# Fitting a helical minibinder to the soluble interferon alpha/beta receptor OPG204

Target, OPG204 (possibly a single domain): MCSSVSQDDSPKIFGPRYVRIKAHPGEQLFLHCEAFANPKDVTLIYWLVNGSFPEDLLCSDRIVESEESTLDNGAVLQRSLMLKNVTSEDFKSNFTCVVTNAAGMTQKNILLVARGKKRKHFTSRQ

Starting minibinder, 71 residues: SEEVIRELAERLSPELMEILEEIMRLRERASRRRREVIDKLIVLLLELAKRGASEEPVRRFLENVKAIASQ

Modelled complex:
Amino acid sequence: MCSSVSQDDSPKIFGPRYVRIKAHPGEQLFLHCEAFANPKDVTLIYWLVNGSFPEDLLCSDRIVESEESTLDNGAVLQRSLMLKNVTSEDFKSNFTCVVTNAAGMTQKNILLVARGKKRKHFTSRQ
Amino acid sequence: SEEVIRELAERLSPELMEILEEIMRLRERASRRRREVIDKLIVLLLELAKRGASEEPVRRFLENVKAIASQ
Repeated sequence: MCSSVSQDDSPKIFGPRYVRIKAHPGEQLFLHCEAFANPKDVTLIYWLVNGSFPEDLLCSDRIVESEESTLDNGAVLQRSLMLKNVTSEDFKSNFTCVVTNAAGMTQKNILLVARGKKRKHFTSRQ
Repeated sequence: SEEVIRELAERLSPELMEILEEIMRLRERASRRRREVIDKLIVLLLELAKRGASEEPVRRFLENVKAIASQ
């Protein structure tokens, strides 16, 4: 056999890789991504919005990528994407977390689903 | 990163080096965050090549980096 890099060595993202999140227009929303990291290897984690970096979007200050952070003594990498206020265009967007190491690349894709406005009962209008 | 490119030139076929050179041209026009990501991906590519990966996984990695660079 040849010595080759197995696809099983690809990065592992926690949780499902296709996620639908219900949201209300105007709310602040955090999207989370966590992945296993091997301290001996370089692992990269970043966010895309419709294939573009948040910094490259027209209103780039509305969608902010967090700094990378670690958990479990460096075994877990995480990076969040903050939407300061959800817009109608966000419901048409694909928010992608990409995790890459030398063995491969894994993605987590998030779609927002519009949640109807909650109508307050009259007792809550105080 | 100049050393990383030189080491890749020693390992990549001429066809794959052409792809890498196109990536580097696209990188020159990229925003700061995109450029940072591309640079880290090129380091990972060298690690993949050093581990003895065959040409197809390396090509696939390069195509992914090109997609990132192209937007």

The site centres on strands bearing target L44, Y46 and T100, flanked by loop residues V42, A102 and F53. Acidic groups lie at both ends: target D41 at one, and E55, D56 and E65 at the other. The binder lays helix 3 across this surface, with V37, L41 and L44 over the middle and R33, R34 and R51 reaching the acids. Its helix 4 adds F61 and I68.

All structures and binding effects described here are computed, not measured. Each round mutates the template, meaning the best design so far.

## Round 1: R32->Y, R34->V, R51->Y

The mutations R32->Y, R34->V and R51->Y give a poorer predicted binder. In the template, R34 and R51 form salt bridges with target D56 and D41, while R32 only grazes target E55. The variant cannot be placed reliably, but neutral side chains cannot keep those bridges, a plausible cost.

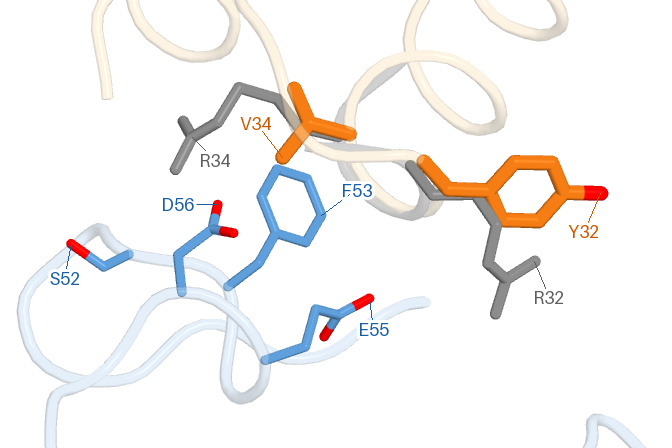
R34->V and R32->Y, with old side chains gray and new ones orange, beside target F53, E55 and D56 in blue. The close-ups each come from a single predicted structure, whose polar contacts are dashed; the text follows the consensus of the predictions, so the two can differ.

## Round 2: R29->G, V43->E

Together, R29->G and V43->E come out ahead in the prediction and enter the template. Neither position, in helices 2 and 3 respectively, holds a lasting target contact before or after. Binder E47 now meets target A102 but also approaches the like-charged target D41, so the contacts offer no clear explanation.

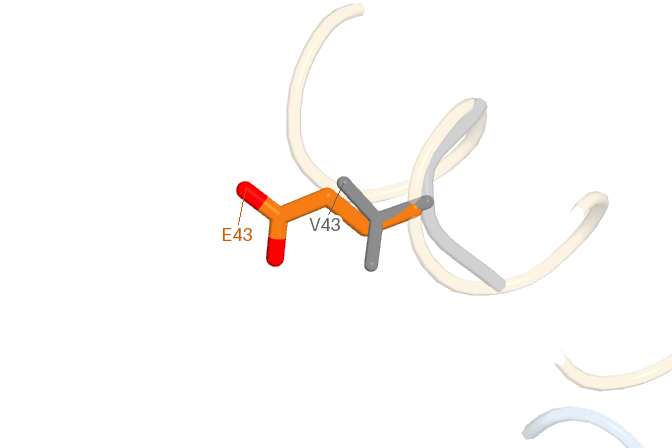
V43->E, with no target residue near enough to draw.

## Round 3: R32->L, L41->M, E47->R

Combining R32->L, L41->M and E47->R is predicted to be very damaging. Binder position 32 still skims target E55. Methionine keeps the leucine's contact with target L44 but loses T100, and residue 47 shifts from target A102 to V42. The arginine gains no salt bridge with target D41, suggesting that opposite charge nearby is insufficient without suitable geometry.

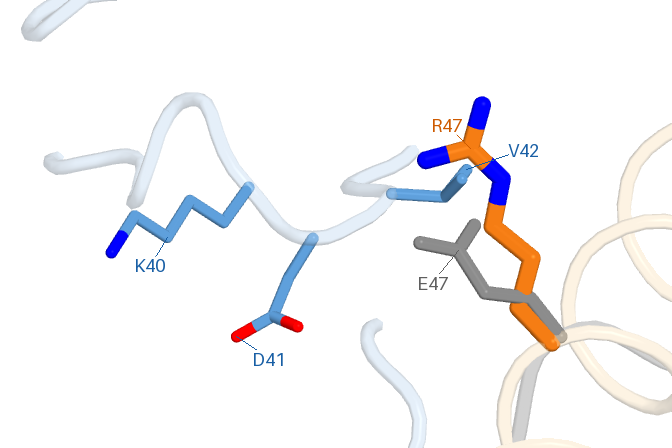
E47->R near target K40, D41 and V42, with the old binder overlaid on the new pose.

## Round 4: L44->N, E47->V, R51->K

With L44->N, E47->V and R51->K, the design falls far behind in the prediction. Asparagine hydrogen-bonds to the target V42 backbone, but puts a polar amide where leucine lay against target V42, T100 and N101. Valine hardly reaches the target, lysine loses the bridge to target D41, and helix 4 gives up target T100 and F53. Any of these could contribute.

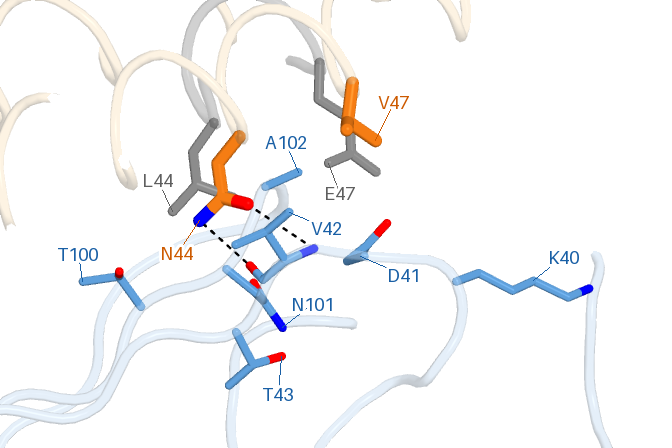
L44->N and E47->V among target D41, V42, T100, N101 and A102.

## Round 5: L16->N, E43->V, R51->K

The set L16->N, E43->V and R51->K is predicted to be damaging. Binder positions 16 and 43 make no persistent target contact. Lysine again fails to bridge to target D41, perhaps because it is shorter than arginine, although binder R32 gains a bridge to target E55. The reversal at 43 may also matter.

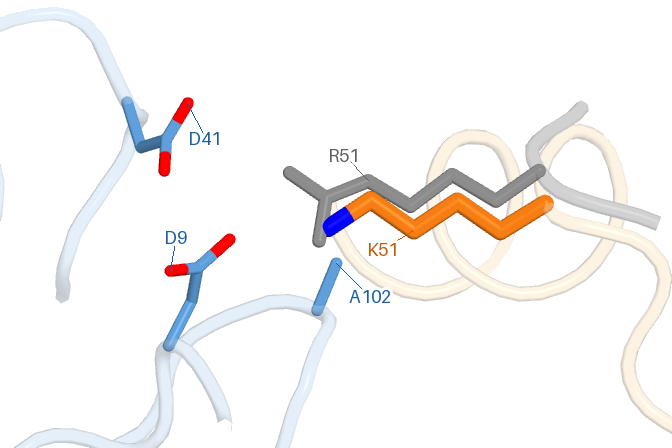
R51->K with target D9, D41 and A102.

## Round 6: V37->L, E47->Y

A much poorer predicted binder results from V37->L and E47->Y. Template V37 rests against the rings of target Y46 and F53, and template E47 against target A102. Larger side chains may crowd these places, but there is no dependable model of the variant complex to confirm this.

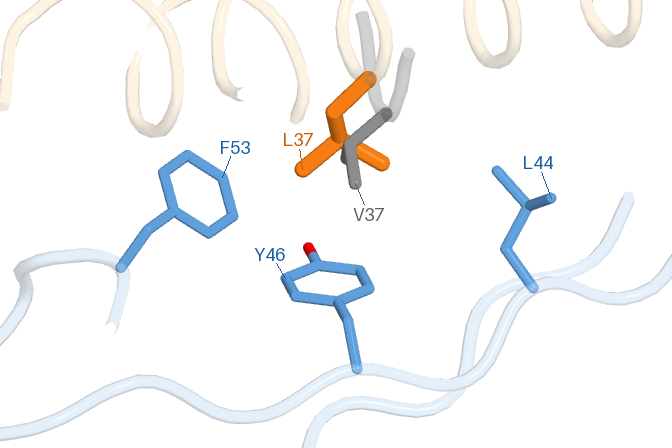
V37->L beside target L44, Y46 and F53.

## Round 7: L41->F, E47->D

The pair L41->F and E47->D comes out far behind in the prediction. Phenylalanine retains target L44 and T100 and adds Y46, while the shorter aspartate nearly loses target A102. The ring may be too bulky or the acid poorly placed; extra contact alone does not ensure a better fit.

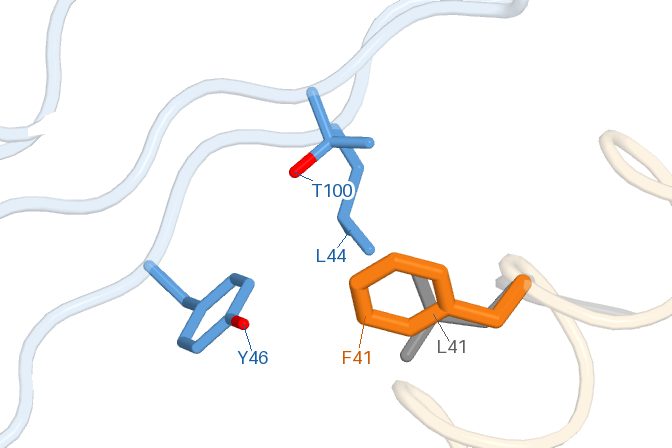
L41->F with target L44, Y46 and T100.

## Round 8: L26->K, L44->I

Introducing L26->K and L44->I is predicted to be highly advantageous, and both are carried forward. Binder position 26, in helix 2, stays out of regular contact. Isoleucine keeps target V42, T100 and N101 and adds A102, which binder E47 and L48 release. E47 now lies against target V42 and hydrogen-bonds to its backbone. Branching nearer the main chain may suit this patch, though neither mutation is tested alone.

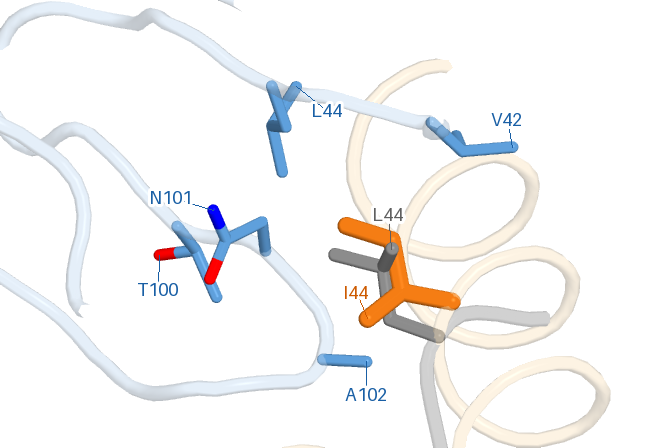
L44->I among target V42, L44, T100, N101 and A102.

## Round 9: K50->E, P57->A

K50->E and P57->A are predicted to be tolerated, with essentially no change, so the template stands. Neither position engages the target consistently in either form, which probably explains the indifference. Binder L48 regains target A102 without evident benefit.

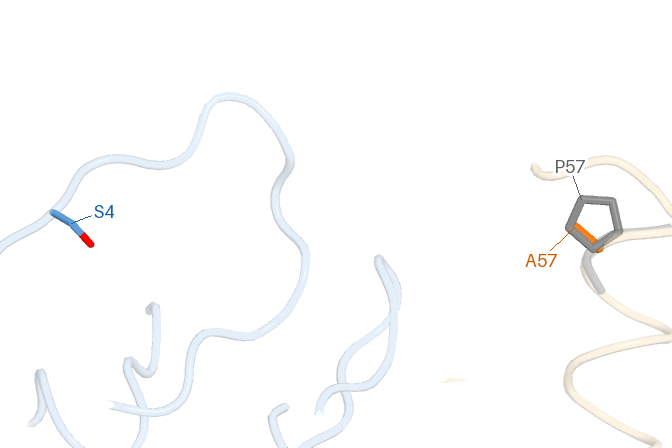
P57->A with target S4.

## Round 10: R32->L, R34->E, G52->S

The variant carrying R32->L, R34->E and G52->S comes out behind in the prediction. Binder residue 34 still touches target F53, but its salt bridge with target D56 becomes a meeting of two acids, a likely penalty. The new leucine and serine make no stable contact, and binder E47 loses its hold on target V42.

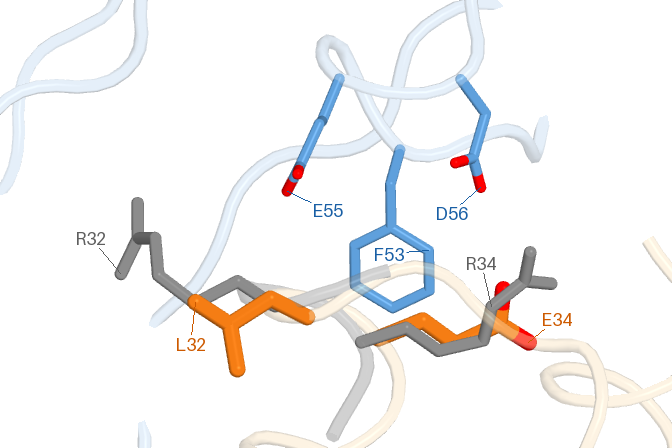
R34->E and R32->L near target F53, E55 and D56.

## Round 11: K40->T, L41->N, E47->Q

K40->T, L41->N and E47->Q yield a better predicted binder, which becomes the template. Threonine keeps target L44 but drops V42, and asparagine only brushes target L44 and T100, where leucine sat firmly. Glutamine removes the like charge beside target D41 and hydrogen-bonds to the backbone of target K40 as well as V42. This neutral amide is an attractive explanation, although the three mutations share the result.

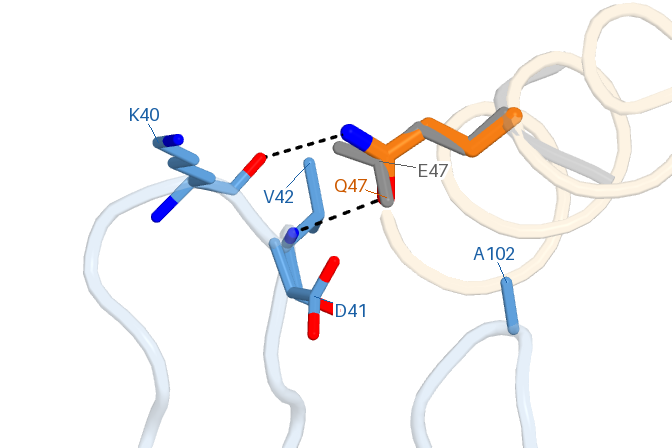
E47->Q beside target K40, D41, V42 and A102.

## Round 12: R32->E, Q47->E, P57->R

The prediction puts R32->E, Q47->E and P57->R far behind. Restoring glutamate at 47 removes the backbone hydrogen bonds and returns a negative charge beside target D41, consistent with a preference for the amide. Binder E32 grazes target E55, which loses its hydrogen bond from binder S31. New bonds from binder R57 to the backbone of target A102 and A103 do not compensate.

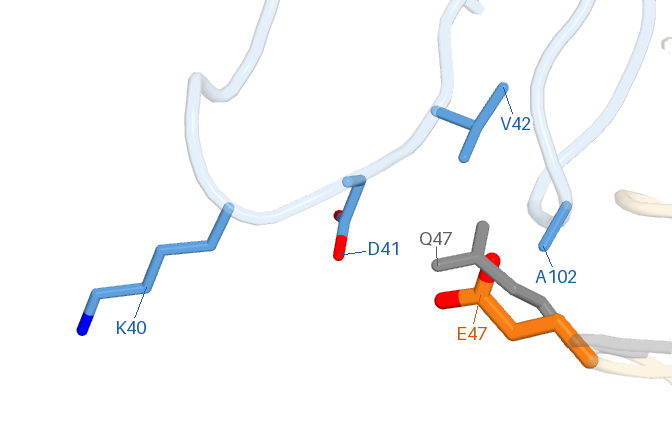
Q47->E beside target K40, D41, V42 and A102.

## Round 13: S31->N, R34->Y, N41->H

Taken together, S31->N, R34->Y and N41->H are predicted to be severely damaging. Binder loop residue 31 keeps its hydrogen bond to target D56 but loses that to E55. Tyrosine preserves contact with target F53 without the D56 salt bridge. Histidine settles against target L44, Y46 and T100, hydrogen-bonding to the last. The losses at the acidic end may outweigh this, or bulk at 41 may itself be unwelcome.

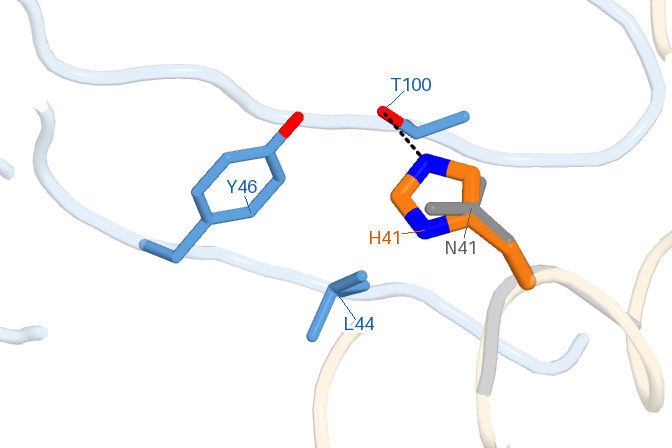
N41->H with target L44, Y46 and T100.

## Round 14: S31->G, E43->A, Q47->Y

S31->G, E43->A and Q47->Y make a far poorer predicted binder. Its placement is uncertain, so only the template offers clues. Glycine lacks the hydroxyl of the serine that bonds to target E55 and D56, and tyrosine replaces the amide fitted against target K40 to V42. Binder E43 has only a glancing contact with target V42 to lose.

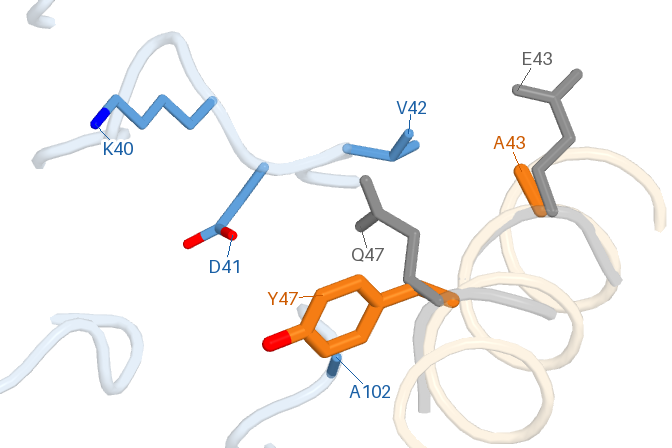
Q47->Y and E43->A near target K40, D41 and V42, with the variant overlaid on the template's pose.

## Round 15: V37->H, Q47->I

With V37->H and Q47->I, the design comes out far behind in the prediction. No trustworthy complex emerges. Histidine is larger and more polar than the valine nestled among target L44, Y46 and F53, and an isoleucine side chain cannot reproduce glutamine's hydrogen bonds. Either could be responsible.

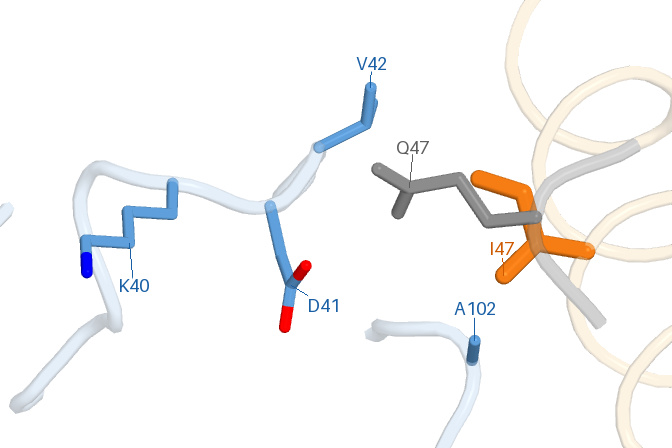
Q47->I beside target K40, D41, V42 and A102.

## Round 16: S31->W, R33->I, R34->K

The combination S31->W, R33->I and R34->K is predicted to be strongly damaging. Tryptophan loses serine's hydrogen bonds to target E55 and D56. Isoleucine forfeits the bridge to target E65, the bond to the I45 backbone and contact with F53. Lysine, though still positive, misses target D56. This dismantled polar network probably outweighs a new bridge from binder E36 to target R79.

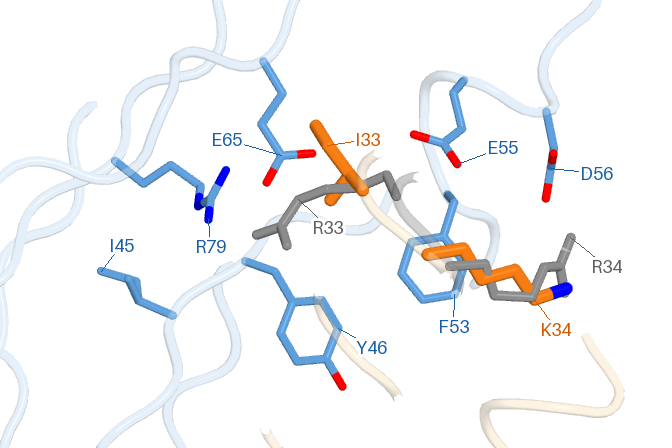
R33->I and R34->K among target I45, F53, E55, D56, E65 and R79.

## The resulting design

The best design is the template from round 11, a far better predicted binder than the start. It carries L26->K, R29->G, K40->T, L41->N, V43->E, L44->I and E47->Q.

Final sequence: SEEVIRELAERLSPELMEILEEIMRKREGASRRRREVIDTNIEILLQLAKRGASEEPVRRFLENVKAIASQ

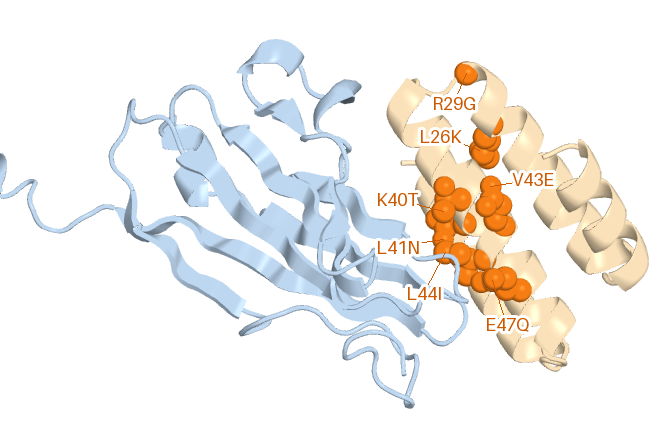
The final complex, with the target pale blue, the binder pale orange and side chains that differ from the start as orange spheres.

## What this target wants

In the centre, the predictions favor compact, branched hydrophobic side chains: binder V37 against target L44, Y46 and F53, and binder I44 against target V42 and T100 to A102. Binder T40, F61 and I68 complete the packing.

At the ends, they favor specific polar partners. Binder S31, R33 and R34 engage target E55, D56 and E65, binder R51 pairs with target D41, and the neutral amide of binder Q47 bonds to the target's loop backbone.

Because mutations come in groups, individual preferences remain inferences. The predictions argue against replacing the bridging arginines, even with lysine at 34 or 51, enlarging 37 or 41, making 44 polar, or exchanging S31 or Q47.